The target is a DUF3168 domain-containing protein from Actinomycetes.

Target sequence: MTALTPAVATAVDALREHFAGKPVEVTPDGAGGAFVIVNDIEVGPSYTPSTTWLGFQVSAAYPSADVYPHYTGKLTRTDGQPHGPAIQQVDWQNRPAMQLSRRSNGWRAGIDNAALKAEKVITWLVTQ

Starting nanobody sequence: QVQLVETGGGLVQAGGSLRLSCAASGNIGNITAEGWFRQAPGKQRELVAAITIRGRTFYADSVKGRFTISRDNTKGSVYLQMNSLKPEDTAVYYCAAFVILSPYEYTEYWGRGTQVTVSS

The predicted pose of the binder on its target:
């Protein structure tokens, strides 16, 4: 199993620090990157359940590569509306999941990072 | 037409403090996060601090404990309080806003920058 690149290892450390108090699962992807699952993410009353996990892959090309897409557990909107076009029902890492397809137009190293991107994706999800 | 405008830059002696402010000249729309970035001569632009609209904050290791980012929700302004300034903090500081552009994409808007110079 290939070790995490230095940049990916740094990103994982930053994610654990940012999400301190939440369980963070990290699995090497075999190519220098990592699969990350952050548990106990609050998505608020717009969804049932109102908490979920957030999953994503930090590829070996990070920080030059975007962290995209993201995944959560399956959620149902409390307003009865279907999810929008950027949300797809999938299986990911042997889990029933929703894929959140939120690309960063103009992603650049040093401008964004895995933790900030995760927070922006959560913000998008909870404000839909 | 929306523009981000930075204020509060200037010359300060090492150990001093400055407070940067960033305001939009119009409605930016669906902001998810705002931040301060800096670029010193010969270096790449780097994140200094960011704050999401949910209040989660991020800091570069080099500024942790010295700089504080905050947002005034009533004014819609973002601030960077910079304490214990060092000569290595000398740079042009840029405000940025991260915005939901479409169902699939984010983008960012940038200010023109404000010079911060820390003399020893």
């Amino acid at each position: 199993m290939t070790a995490l690149t230095p940049a990916v290892a740094t990103a994982v450390d930053a994610l654990r620090e940012h999400f301190a108090g939440k369980p963070v699962e990290v699995t090497p992807d075999g190519a220098g990157g990592a699969f990350v699952i952050v548990n106990d993410i609050e998505v608020g009353p717009s969804y049932t359940p109102s908490t979920t996990w957030l999953g994503f892959q930090v590829s070996a090309a990070y920080p030059s590569a975007d962290v995209y897409p993201h995944y959560t557990g399956k959620l149902t909107r409390t307003d009865g509306q279907p999810h929008g076009p950027a949300i797809q029902q999938v299986d990911w890492q042997n889990r029933p999941a929703m894929q959140l397809s939120r690309r960063s137009n103009g992603w650049r190293a040093g401008i964004d990072n895995a933790a900030l991107k995760a927070e922006k994706v959560i913000t998008w999800l909870v404000t839909q | 037409q929306v523009q981000l405008v930075e204020t509060g830059g200037g010359l300060v002696q090492a150990g001093g403090s400055l407070r940067l402010s960033c305001a939009a000249s119009g409605n930016i729309g669906n902001i998810t996060a705002e931040g301060w970035f800096r670029q010193a001569p010969g270096k790449q632009r780097e994140l200094v601090a960011a704050i999401t609209i949910r209040g989660r904050t991020f800091y570069a290791d080099s500024v942790k404990g010295r700089f504080t980012i905050s947002r005034d929700n009533t004014k819609g302004s973002v601030y960077l309080q910079m304490n214990s300034l060092k000569p290595e903090d000398t740079a042009v500081y840029y405000c940025a806003a991260f915005v939901i552009l479409s169902p699939y994409e984010y983008t960012e808007y940038w200010g023109r920058g404000t010079q911060v110079t820390v003399s020893s």

All structures and substitution effects described here come from computational prediction, not from measurement.

## Design 1

F58V+Y104F+E105D is predicted to hurt binding relative to the starting nanobody. In CDR2, F58 lies against target H18, A115, L116 and E119, whereas V58 meets target V126 instead. In CDR3, F104 lacks the tyrosine hydroxyl and loses a hydrogen bond to the backbone of target P85. Either change could contribute, and the start remains the running best.

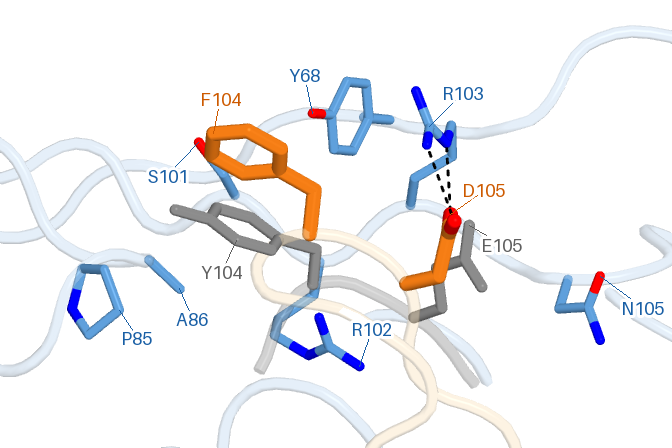
Y104F+E105D near target P85, R102 and R103, with old side chains in gray, new ones in orange and target residues in blue. Only one of the repeated predictions is pictured each time, with dashes for its possible hydrogen bonds; the text goes by what most predictions agree on, which may be fewer bonds.

## Design 2

A33L+P103D+E105D yields a binder expected to grip the target more firmly, and it becomes the running best. In CDR1, the longer L33 reaches target L116 as well as K120. D103 keeps the proline's contacts, while D105 trades a salt bridge with target R103 for a hydrogen bond to target N105. The added nonpolar contact may help, but no substitution is isolated.

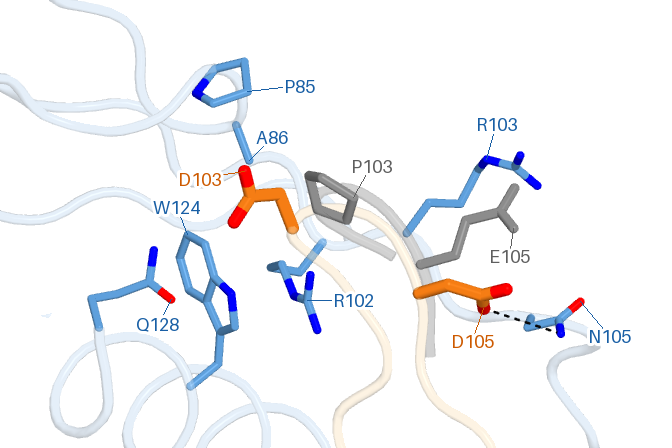
P103D+E105D with target P85, R102, R103 and N105.

## Design 3

For the I53T+F58W+S102P variant, predicted affinity declines. The bulky W58 only grazes target N113 and L116, and T53 gives up a marginal contact with target T123. P102, which has no backbone NH, loses the serine's backbone hydrogen bond to target R102.

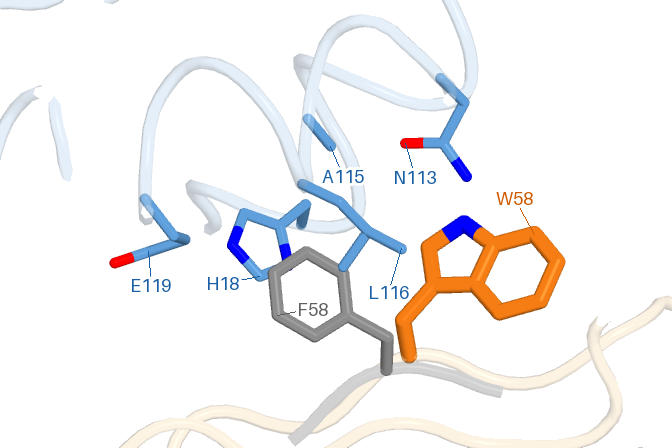
F58W beside target H18, N113, A115 and L116.

## Design 4

With F58M+F98V+Y104G, modelled binding goes down. M58 still meets target H18 and L116, and V98 still meets target K120. G104 gains a backbone hydrogen bond to target R102 but loses the tyrosine's contacts with target P85 and A86. Glycine may also make CDR3 more flexible.

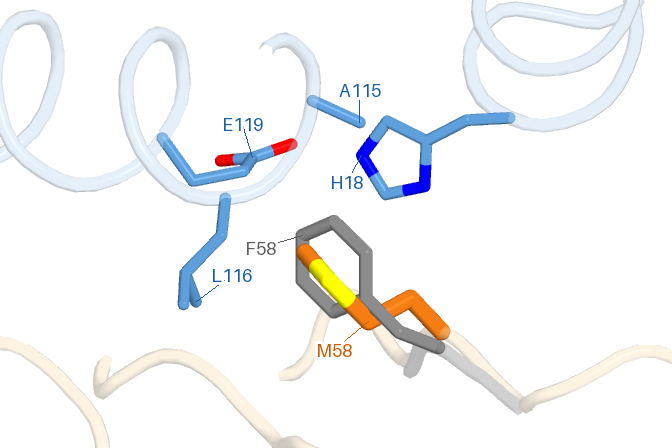
F58M beside target H18, A115, L116 and E119.

## Design 5

After L33A+R56S+Y104D, affinity is expected to decrease sharply. A33 no longer reaches target L116 or K120, and S56 loses the arginine's hydrogen bonds to target H18 and salt bridge to target E119. New salt bridges, from D104 to target R102 and from R54 to target E119, apparently do not compensate.

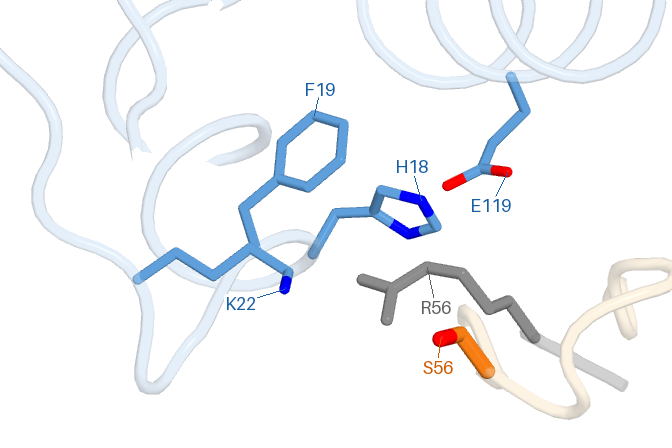
R56S with target H18, F19, K22 and E119.

## Design 6

T32R is a large predicted regression from the running best. T32 rests against target K120 and T123, and a long cationic side chain could be hard to fit beside that lysine in this background. The variant cannot be placed reliably on the target, so no new contacts are available to test that idea.

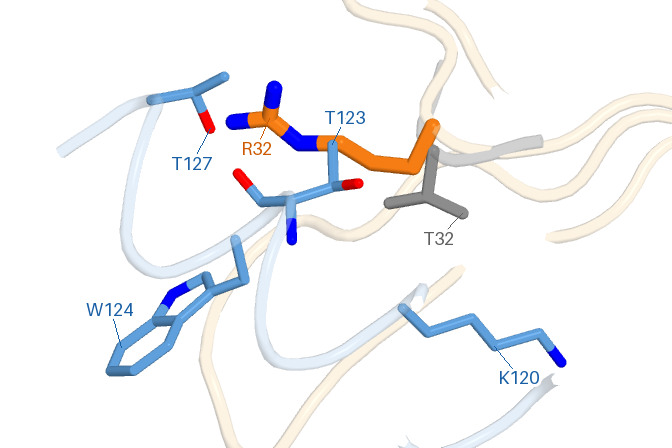
T32R laid onto the earlier design's pose, near target K120, T123 and T127.

## Design 7

F58V alone is predicted to help binding, and it is carried forward. F58 contacts target H18, A115 and L116, while V58 contacts target H18, L116 and E119. A compact, branched side chain seems to suit this helical surface. The decline in design 1 therefore probably reflects the accompanying substitutions or the different background.

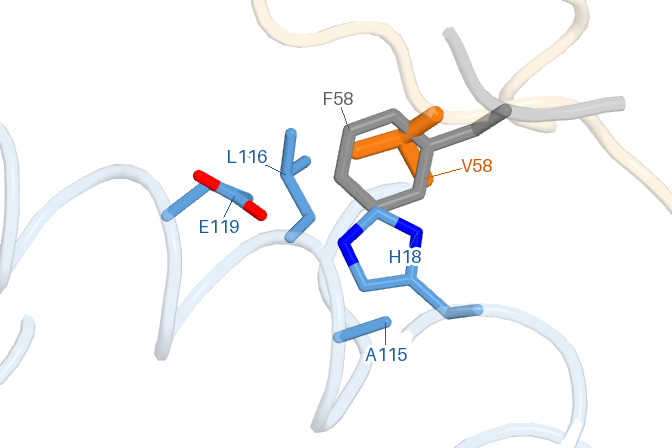
F58V beside target H18, A115, L116 and E119.

## Design 8

T52I+S102K+Y106K yields a binder modelled to grip far less firmly than the running best. Beforehand, S102 and Y106 both hydrogen-bond to target R102, and T52 only brushes the target. Two lysines near that arginine could cause repulsion, although the variant's position is too uncertain to show this.

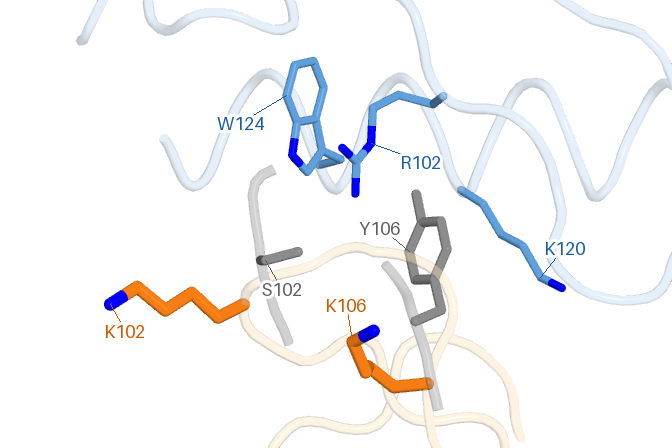
S102K+Y106K with target R102, K120 and W124.

## Design 9

For the T32R+R54F variant, predicted affinity improves, giving a new running best. R32 lies along target T123 and T127 and hydrogen-bonds to the latter. F54 gives up the arginine's hydrogen bond to the backbone of target E42 but covers target T123, V126 and T127.

T32R alone is strongly unfavorable in design 6, so its effect appears to depend on R54F, the intervening F58V, or both. One possibility is that the aromatic ring anchors this part of the helix while removing a competing positive charge.

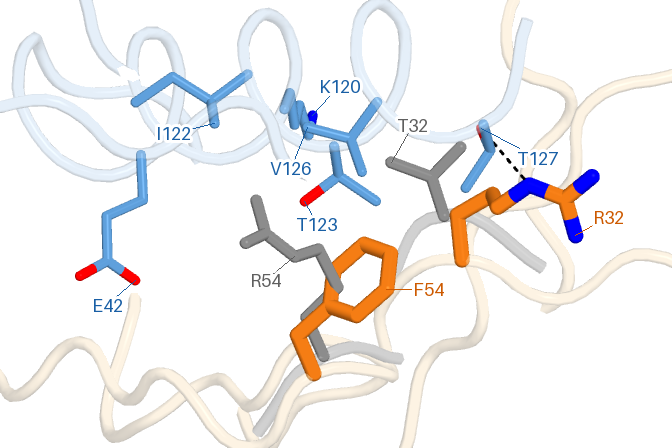
T32R+R54F with target E42, T123, V126 and T127.

## Design 10

With L33R+A50M+F98W, computed binding goes down steeply. L33 and F98 both rest on target K120, and A50 sits at the edge of target L116. No dependable arrangement emerges for the variant, so crowding by three larger side chains and repulsion between R33 and that lysine remain conjectures.

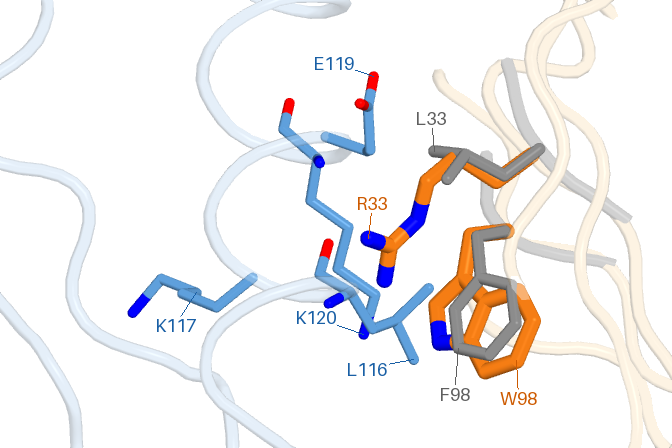
L33R+F98W laid onto the earlier design's pose, near target L116, K117 and K120.

## Design 11

Following R32F+F54I+R56T, affinity is expected to decrease. F32 contacts target K120 and T123 but loses the hydrogen bond to target T127. I54 retains only target V126 from the patch the ring covered. T56 still touches target E119 but, being neutral, cannot form a salt bridge.

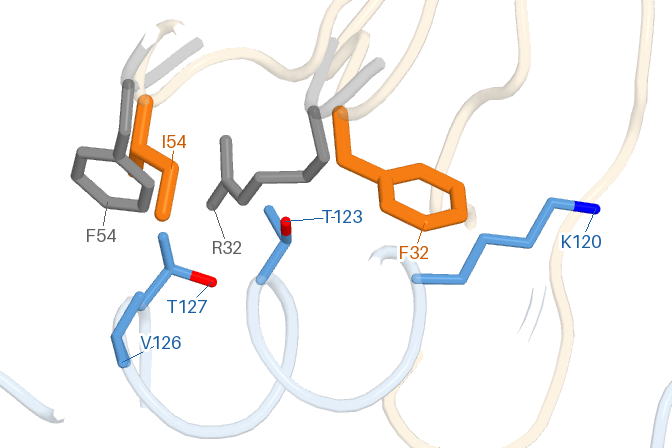
R32F+F54I with target K120, T123, V126 and T127.

## Design 12

L33N+T57S+Y106F marks a large computed regression from the running best. L33 and Y106 both lie against target K120, while T57 has little contact. N33 is more polar, and F106 lacks the hydroxyl to bond with that lysine's backbone. Both could matter, but the variant has no trustworthy binding geometry to confirm it.

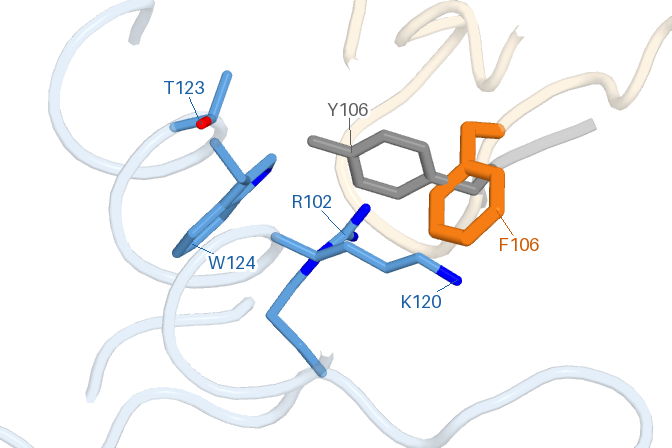
Y106F with target R102, K120, T123 and W124.

## Design 13

F54S+D105Y is predicted to hurt binding severely. The small, polar S54 keeps none of the ring's contacts with target T123, V126 and T127. Binder position 105 only skims target R102 before and after, so the lost ring is the likelier cause, though it is not tested alone.

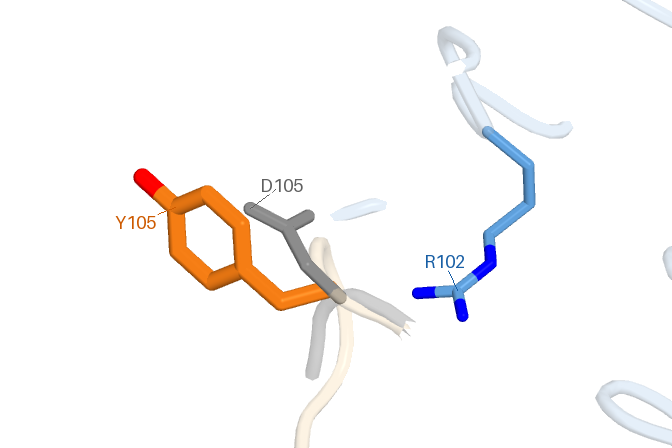
D105Y beside target R102.

## Design 14

N30G+T57K+Y106F yields a binder expected to hold the target far less firmly. Position 30 makes no stable contact either way, and K57 gains a backbone hydrogen bond to target H18. F106 stays against target K120 but loses the hydrogen bond to its backbone. R32 also loses its contacts with target T123 and T127, suggesting a disturbance beyond the substituted sites.

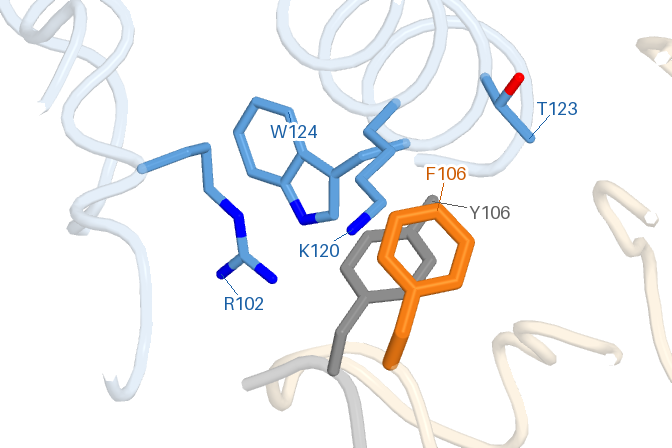
Y106F near target R102, K120 and W124.

## Design 15

For the R56T+I100V+Y106D variant, predicted affinity holds about steady, and the running best is retained. T56 loses the salt bridge to target E119, while D106 leaves target K120 and forms one with target R102. V100 contacts target K120 and T123 in place of W124. These gains and losses may roughly cancel.

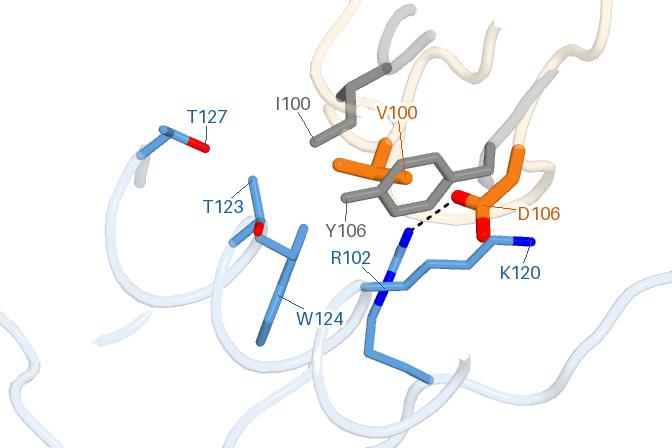
I100V+Y106D with target R102, K120, T123 and W124.

## Overall result

The best overall is design 9, which carries T32R+A33L+R54F+F58V+P103D+E105D. It is predicted to bind far better than the start, and its interface is modelled with confidence.

Final sequence: QVQLVETGGGLVQAGGSLRLSCAASGNIGNIRLEGWFRQAPGKQRELVAAITIFGRTVYADSVKGRFTISRDNTKGSVYLQMNSLKPEDTAVYYCAAFVILSDYDYTEYWGRGTQVTVSS

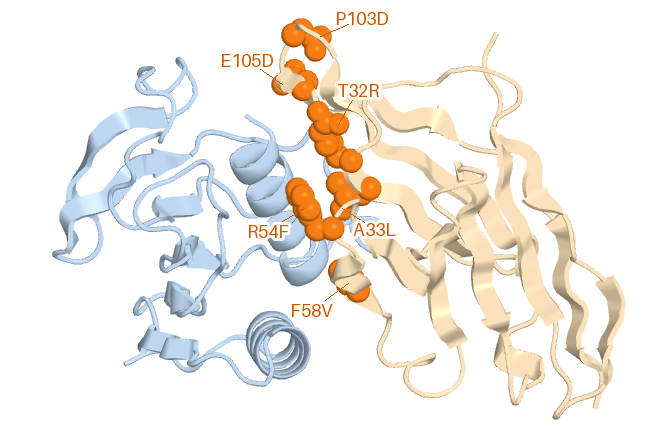
The final complex, with the target in pale blue, the binder in pale orange and side chains that differ from the start as orange spheres.

The predictions favor a binder that covers the target helix from L116 to T127 with well-sized nonpolar side chains: leucine at 33, phenylalanine at 54 and 98, and compact valine at 58. Polar contacts surround these, with R32 reaching target T127 when F54 and V58 are present, R56 pairing with target E119, and Y106 bonding to the backbone of target K120. The unvaried framework residues F37, R45 and L47 hold the target loop at G110 and I111.

The predictions generally disfavor extra bulk at binder positions 58 and 98, smaller residues at 54, polar residues at 33, replacement of Y104, and lysines near target R102. Both designs with F106 also fare poorly, whereas aspartate there is tolerated in a design that pairs it with target R102. Most of these preferences come from combined substitutions and may depend on the surrounding sequence.